# An antibody Fv modelled against a Bdellovibrio cupredoxin-like protein

The target was an EfeO-type cupredoxin-like domain-containing protein from an unclassified Bdellovibrio.

Target sequence: MKKIFIALVAILNLQIAYAKDKPQTISLSVTENGFEPSEIKVKPGTHVILKVTRKTDQTCATEIQIKEKKIKQKLDKDKVATVDIGTLQKGDIRFACGMDMISGHIIAE

Starting Fv, numbered sequentially along each chain: VH: QVQLKESGPGLVAPSQSLSITCTVSGFSLTYYSVHWVRQPPGKGLEWLGVITGGGSKNYNSALMSRLSINRDNSKSQVFLKLNSLQTDDTAIYYCARDPNPSPIGFGYWGQGTLVTVSA VL: DIQMTQSPASLSASVGETVTITCRASENINNMLAWYQHKQGKSPQLLVYNAKNLAEGVPSRFSGSGSGTQFSLKINSLQPEDFGSYYCQHKMKYPSTFGGGTKLEIK

In silico complex, binder last:
Amino acid sequence: MKKIFIALVAILNLQIAYAKDKPQTISLSVTENGFEPSEIKVKPGTHVILKVTRKTDQTCATEIQIKEKKIKQKLDKDKVATVDIGTLQKGDIRFACGMDMISGHIIAE
Amino acid sequence: QVQLKESGPGLVAPSQSLSITCTVSGFSLTYYSVHWVRQPPGKGLEWLGVITGGGSKNYNSALMSRLSINRDNSKSQVFLKLNSLQTDDTAIYYCARDPNPSPIGFGYWGQGTLVTVSA
Amino acid sequence: DIQMTQSPASLSASVGETVTITCRASENINNMLAWYQHKQGKSPQLLVYNAKNLAEGVPSRFSGSGSGTQFSLKINSLQPEDFGSYYCQHKMKYPSTFGGGTKLEIK
């Protein structure tokens, strides 16, 4: 009885740790209205991967930048760009077009 | 409620510097761009410059040697400084908010403050 | 820098008339154009964004059109409160310059 309970607790702890290490993939589009969504909420400690697709030529966002992470990446029309943000601490990460005219936020709280 | 309010000196002598403060409420300066626009008497609107949510700055090309824009995020204030004033710098000065994430245009404006440059 | 040429510089019209104001950009600005109304003693007010979209609270008698380098603001059935100055502005890149303005006066 006690040995089985200890083994079950250990298995549950490994599953919880495995789930916390898995990256969260978030889709992000660029439209004539800017970044969609423009606000993304995650839990602190989440590893975030953005899948970014520019769907229009009528935008300044032919490039995405995240200055806090030193990320700058071209967004070819109708092609998915994969942007690995890494593991986020509690706070607010701003992403913007290359000219810093439109933006969005990833909020870890 | 989103609000912007300009506070300036009113009357300034030529060759001196102009300092105007835009105090904002109802939004964070780190989320939204603030622009400066002026209108000289009898003339049209003139875009002066911007400070973005990310802190990037861009200026009117004709004024960039005399113009600077700074902010204090903790005080919700944006500052305009224009050096080496001339009488044709007389204008009503406005601050305005550019909404993010969309490039909608300036939906929120301050009331404006008149600055007269005269001896 | 992108130059915005606005015409006419002034326009006289009567209440009930329809008027059109034009704006030309020196290079392609896609649909990234805004229209503003500015009355003496007041702050400018946004009328149209993205060339064609009415801002909140703007009467449907206002409409914007165009893309690329040629744009128009149309005001149907002019009302007394529509007299004042009108400005276009591009938002394609910085500097985000204004047109020279159109003063709309009662005839």

All structures and outcomes described here come from computation, and no affinity was measured.

## CDR-H2, CDR-L1 and CDR-L3

Step 1 put asparagine in place of VH Ser56, aspartate in place of VL Asn30 and asparagine in place of VL Tyr94. Predicted binding was much weaker than for the starting Fv. VH Ser56 had hydrogen-bonded to target Lys67 and Asp100, VL Asn30 had bonded to the backbone of target Asp57, and VL Tyr94 had rested against target Met101. The variant could not be placed reliably on the target, and no single substitution could be blamed.

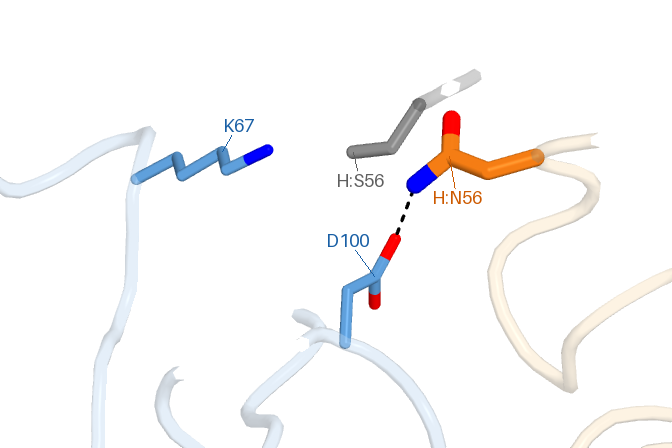
Asparagine in place of VH Ser56 near target Lys67 and Asp100, with the old side chain gray, the new one orange and target residues blue. The close-ups each come from a single predicted structure, whose polar contacts are dashed; only those that persist from model to model count as bonds in the text.

In step 2, threonine in place of VH Ser56 made predicted binding stronger and was carried forward. Both residues hydrogen-bonded to target Lys67 and Asp100 and packed against the latter, so the contacts did not explain the gain. Threonine's extra methyl group may have steadied the hydroxyl in a useful orientation.

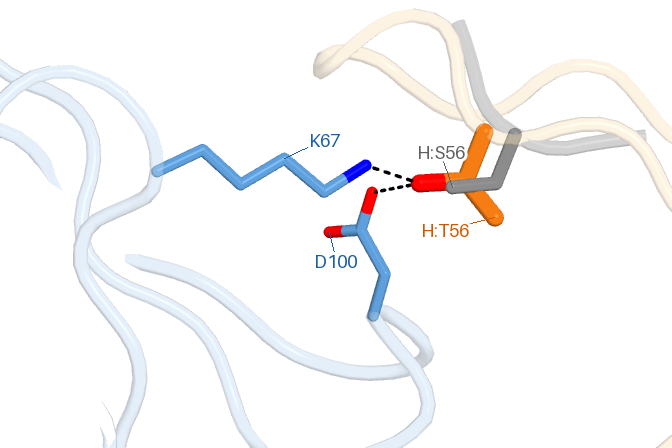
Threonine in place of VH Ser56, with target Lys67 and Asp100.

Step 3 tested histidine in place of VL Tyr94, and predicted binding was weaker than for the best design so far. Either ring lay against target Met101. The smaller, more polar imidazole was probably a poorer partner for the nonpolar methionine side chain.

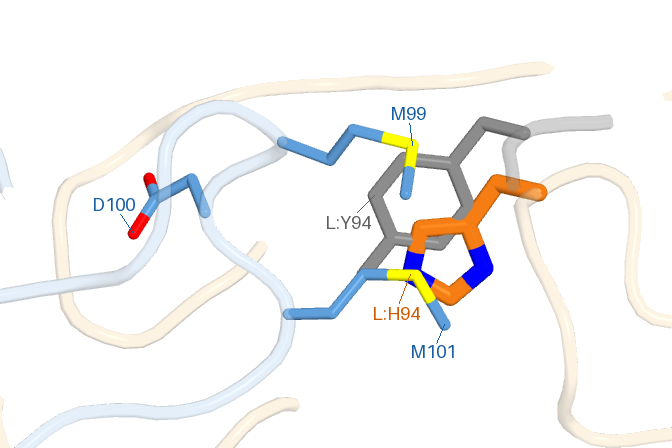
Histidine in place of VL Tyr94, beside target Met99, Asp100 and Met101.

## VH residues opposite target Asp92 and Asp100

With alanine in place of VH Tyr31, step 4 gave much weaker predicted binding. This CDR-H1 tyrosine had hydrogen-bonded to target Asp92 and packed against His105, both on strands, whereas alanine only grazed that surface. Across the interface, VL Asn30 lost its bond to the target Asp57 backbone, and VL Asn31 lost its backbone bond and packing with target Gln58. The tyrosine therefore seemed to help position the whole Fv.

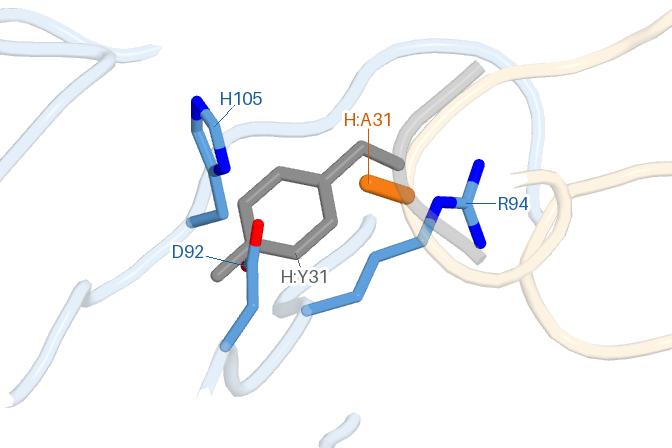
Alanine in place of VH Tyr31 near target Asp92, Arg94 and His105, with the old binder superposed on the new pose.

Step 5 introduced aspartate in place of VH Thr52. Predicted binding became much weaker, and the model offered no dependable pose. The CDR-H2 threonine had packed against target Asp100 and hydrogen-bonded to it. Aspartate would remove a hydrogen-bond donor and bring two negative charges together, a likely reason for the loss.

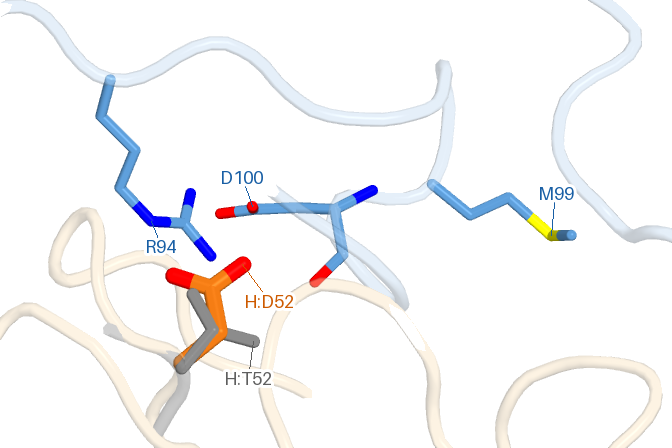
Aspartate in place of VH Thr52, superposed on the earlier design's pose, with target Arg94, Met99 and Asp100.

## The margins of the VL footprint

Aspartate in place of VL Ser96, in step 6, led to weaker predicted binding. Both residues made only marginal contact with target Met101 from CDR-L3, so no lost interaction accounted for the result. A carboxylate may have been costly to shield from water next to a nonpolar side chain.

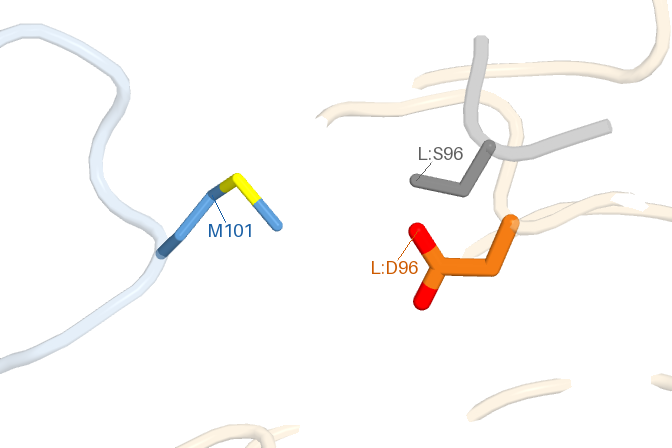
Aspartate in place of VL Ser96, with target Met101.

In step 7, serine in place of VL Asn50 left predicted binding much weaker. The CDR-L2 asparagine had only brushed target Glu32, and serine made no lasting contact with the target. However, VL Asn31 also lost its backbone hydrogen bond to target Gln58. This suggested that VL Asn50 mattered mainly as a support for the neighbouring CDR-L1.

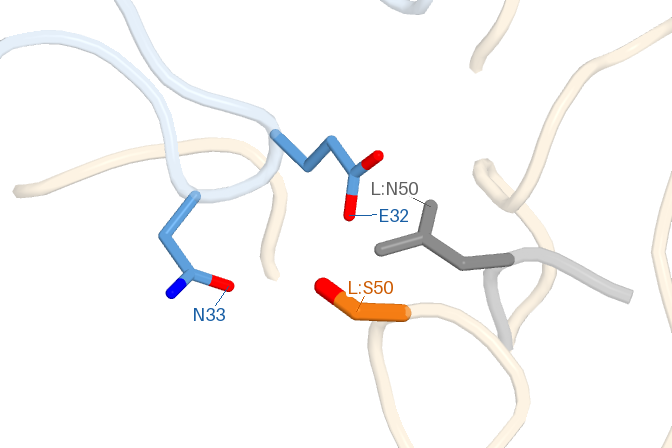
Serine in place of VL Asn50, near target Glu32 and Asn33.

## Loops facing target Arg94 to Ser103 and Gln58 to Cys60

Step 8 combined serine in place of VH Gly54, glycine in place of VH Asn100 and phenylalanine in place of VL Met32. Together they made predicted binding weaker. At the two VH positions, faint contacts became hydrogen bonds, from Ser54 to target Arg94 and Asp100 and between the backbones of Gly100 and target Ser103. VL Phe32 packed on target Gln58 and Thr59, where methionine had met Thr59 and Cys60.

Elsewhere, VH Tyr31 gained packing on target Asp92 and VL Tyr94 bonded to the target Asp100 backbone. VH Thr56, however, stopped packing on target Asp100, and VL Asn30 lost its bond to the target Asp57 backbone. The new contacts apparently did not offset the disturbance, whose source was not isolated.

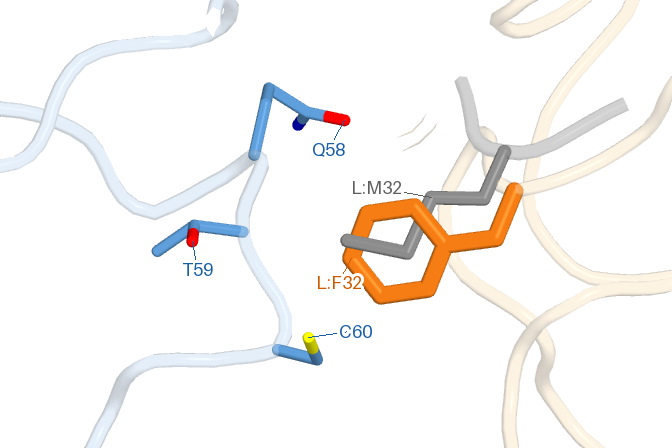
Phenylalanine in place of VL Met32, with target Gln58, Thr59 and Cys60.

Step 9 used asparagine in place of VH Ser33, for which predicted binding was stronger. Serine had made no consistent contact with the target, but the longer amide reached from CDR-H1 to hydrogen-bond with the backbone of target Met101. That added bond, made without adding charge, plausibly explained the gain. The best design so far now carried VH Asn33 and Thr56.

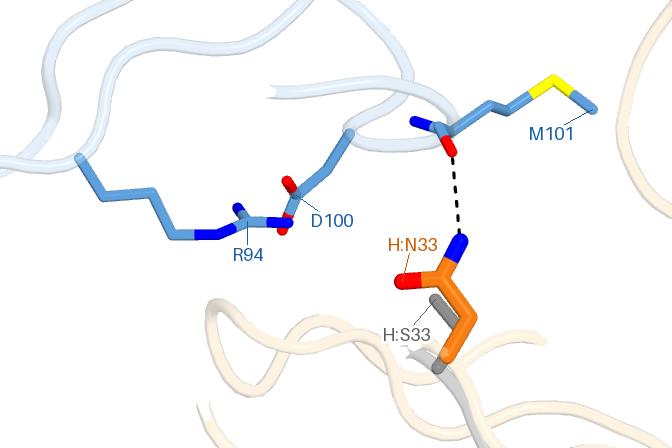
Asparagine in place of VH Ser33, beside target Arg94, Asp100 and Met101.

## CDR-H2 beside target Lys67, Arg94 and Asp100

When step 10 put aspartate in place of VH Gly54, predicted binding was much weaker. Glycine had sat at the edge of contact with target Lys67, Arg94 and Asp100, and the variant had no reliable pose. Despite the two basic neighbours, repulsion from target Asp100 may have dominated, or the loop may have needed glycine's backbone freedom.

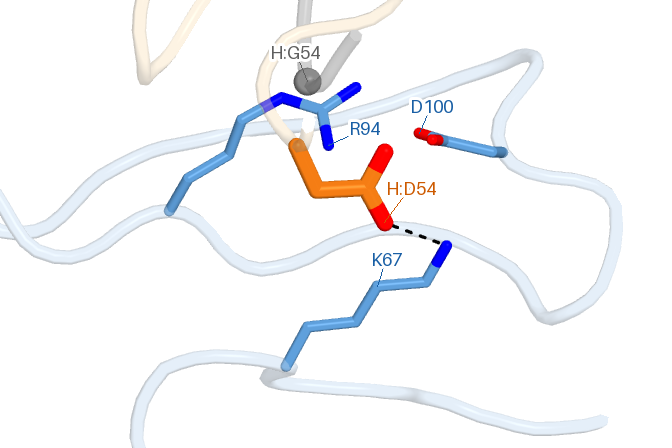
Aspartate in place of VH Gly54, with target Lys67, Arg94 and Asp100.

Serine in place of VH Gly53 left predicted binding essentially unchanged in step 11. Glycine had scarcely reached target Arg94, while serine hydrogen-bonded to both Arg94 and Ser103 of the target. These bonds perhaps only repaid the cost of displacing water from polar groups. The substitution was not kept.

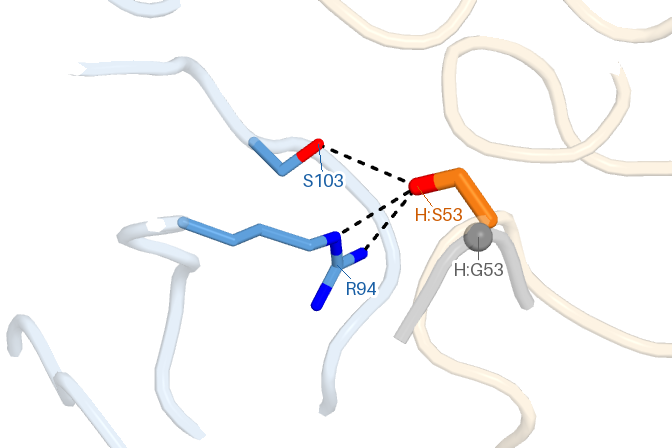
Serine in place of VH Gly53, with target Arg94 and Ser103.

Step 12 tried glutamate in place of VH Gly53, and predicted binding was much weaker. Unlike glycine, glutamate packed against target Arg94, formed a salt bridge with it, and hydrogen-bonded to target Ser103 and His105. Yet VH Tyr31 lost its hydrogen bond to target Asp92. A site that accommodated serine seemed unable to take a long, charged side chain without disturbing that neighbour.

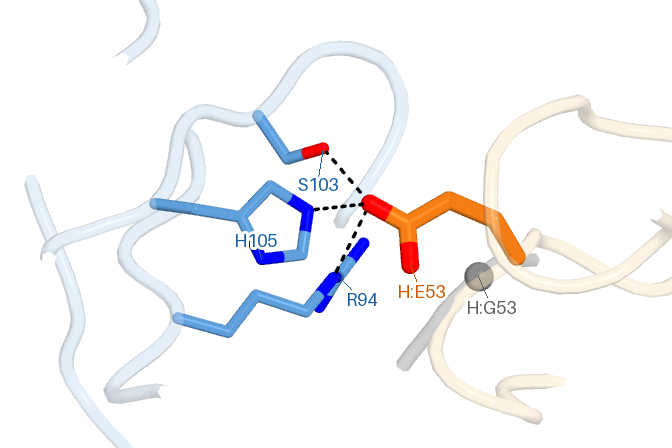
Glutamate in place of VH Gly53, with target Arg94, Ser103 and His105.

In step 13, predicted binding with tyrosine in place of VH Thr56 was weaker. The ring still packed on target Asp100, but threonine's hydrogen bonds to target Lys67 and Asp100 were gone. Target Asp100 gained other bonds, from VH Asn33 to its backbone and from the backbone of VH Gly54, evidently without making up the difference. The site appeared to suit a hydroxyl held close to the main chain.

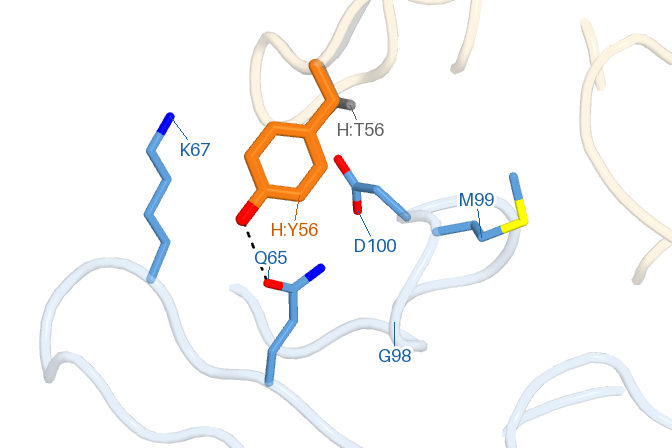
Tyrosine in place of VH Thr56, with target Gln65, Lys67, Gly98, Met99 and Asp100.

## CDR-H3, CDR-L3 and the adjoining VH loops

Step 14 brought together glycine in place of VH Ser102, leucine in place of VH Ile104 and phenylalanine in place of VL Tyr94. Predicted binding was stronger, and all three entered the best design so far. In CDR-H3, VH Leu104 packed against target Ile102, whereas isoleucine had made no stable target contact. VH Gly102, like serine, only skimmed target Asn33, and VL Phe94 kept tyrosine's packing on target Met101. The new nonpolar contact was a plausible contributor, but none of the substitutions was tested alone.

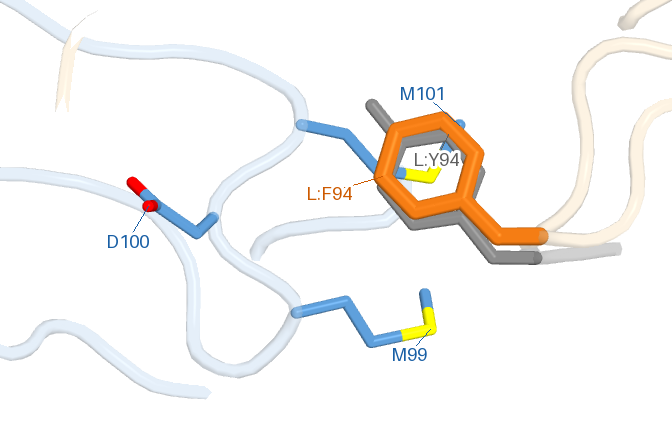
Phenylalanine in place of VL Tyr94, beside target Met99, Asp100 and Met101.

Step 15 placed isoleucine at both VH Gly53 and VH Gly54, along with leucine in place of VH Pro103. The result was much weaker predicted binding, with no trustworthy pose. The glycines had lain near target Arg94, and the proline, which packed on target Ile102 in the starting Fv, by then only grazed target Asn33. Bulky side chains could have crowded the polar surface opposite CDR-H2, or losing proline could have loosened CDR-H3; these effects were not separable.

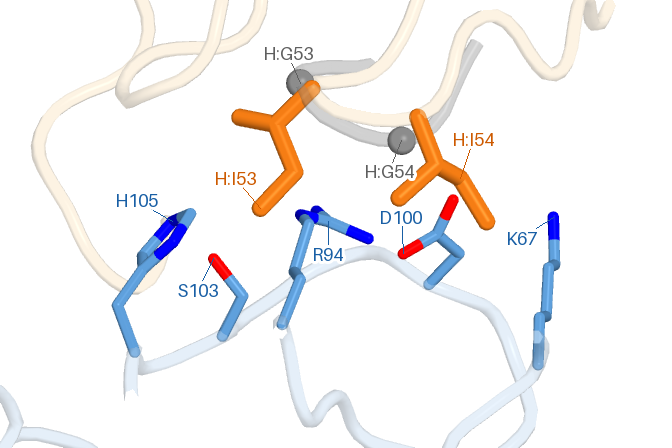
Isoleucine in place of VH Gly53 and Gly54, superposed on the earlier design's pose, with target Lys67, Arg94, Asp100, Ser103 and His105.

For step 16, with arginine in place of VH Tyr31, serine in place of VH Thr56 and tyrosine in place of VL Phe94, predicted binding was weaker. VH Arg31 exchanged tyrosine's hydrogen bond to target Asp92 for a salt bridge and still packed on target His105. VH Ser56 kept its contacts with target Asp100 but lacked the bond to Lys67, while VL Tyr94 remained against target Met101. Returning to serine, the less favorable residue in step 2, may have contributed, so the arginine could not be judged on its own.

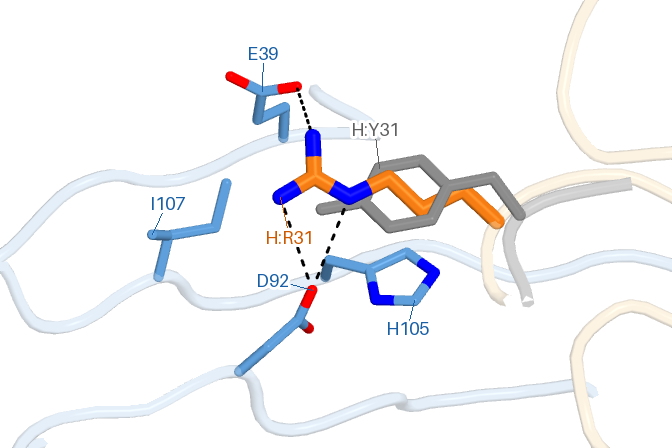
Arginine in place of VH Tyr31, with target Glu39, Asp92, His105 and Ile107.

In step 17, alanine in place of VL Ser96 made no appreciable difference to predicted binding and was not adopted. Serine's slight contact with target Met101 disappeared. The hydroxyl thus seemed dispensable, suggesting that the aspartate in step 6 had been penalized for its charge or size.

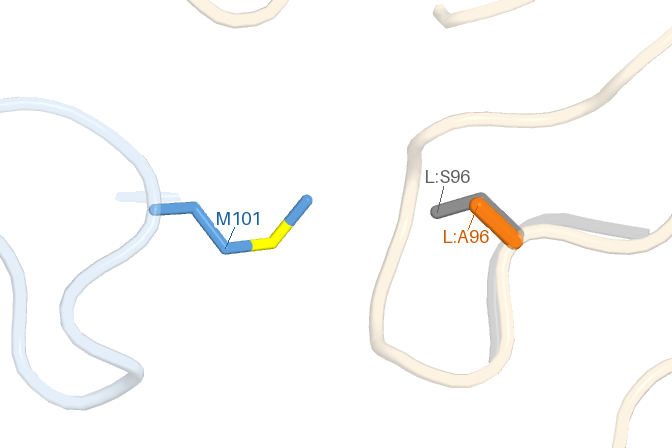
Alanine in place of VL Ser96, with target Met101.

## The interface as a whole

The best design overall came from step 14. It differed from the start at VH Asn33, Thr56, Gly102 and Leu104 and at VL Phe94. Its interface was modelled with confidence, and its predicted binding was much stronger than that of the starting Fv.

Its sequence was: VH: QVQLKESGPGLVAPSQSLSITCTVSGFSLTYYNVHWVRQPPGKGLEWLGVITGGGTKNYNSALMSRLSINRDNSKSQVFLKLNSLQTDDTAIYYCARDPNPGPLGFGYWGQGTLVTVSA VL: DIQMTQSPASLSASVGETVTITCRASENINNMLAWYQHKQGKSPQLLVYNAKNLAEGVPSRFSGSGSGTQFSLKINSLQPEDFGSYYCQHKMKFPSTFGGGTKLEIK

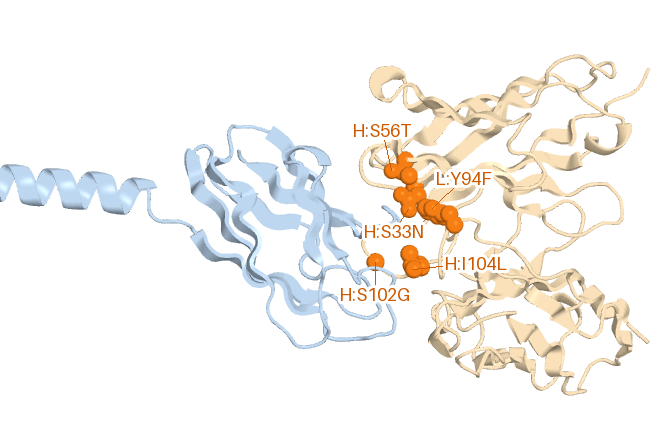
The whole final complex, with the target pale blue, the binder pale orange and side chains that differ from the start as orange spheres.

On VH, the predictions favored neutral hydrogen-bonding side chains. Tyr31 supplied a hydroxyl for target Asp92 and a ring for His105. Thr52 and Thr56 offered short hydroxyl-bearing side chains to target Asp100, with Thr56 also reaching Lys67, and the Asn33 amide engaged the target Met101 backbone.

The adjacent nonpolar stretch of the target was met by VH Leu104 on Ile102, VL Phe94 on Met101 and VL Lys93 packing on Met99. At VL position 94, phenylalanine or tyrosine appeared more suitable than histidine. CDR-L1 held a separate target loop, with VL Asn30 bonded to the Asp57 backbone, VL Asn31 to Gln58 and the nearby Glu32, and VL Met32 packed on Thr59. VL Asn50 seemed worth retaining as its support.

The predictions disfavored acidic residues at VH positions 52, 53 and 54 and VL position 96, a large ring at VH position 56, and shortening VH Tyr31 or VL Asn50. They favored keeping VH positions 53 and 54 small, and did not reward new hydrogen bonds or salt bridges that came at the expense of established contacts.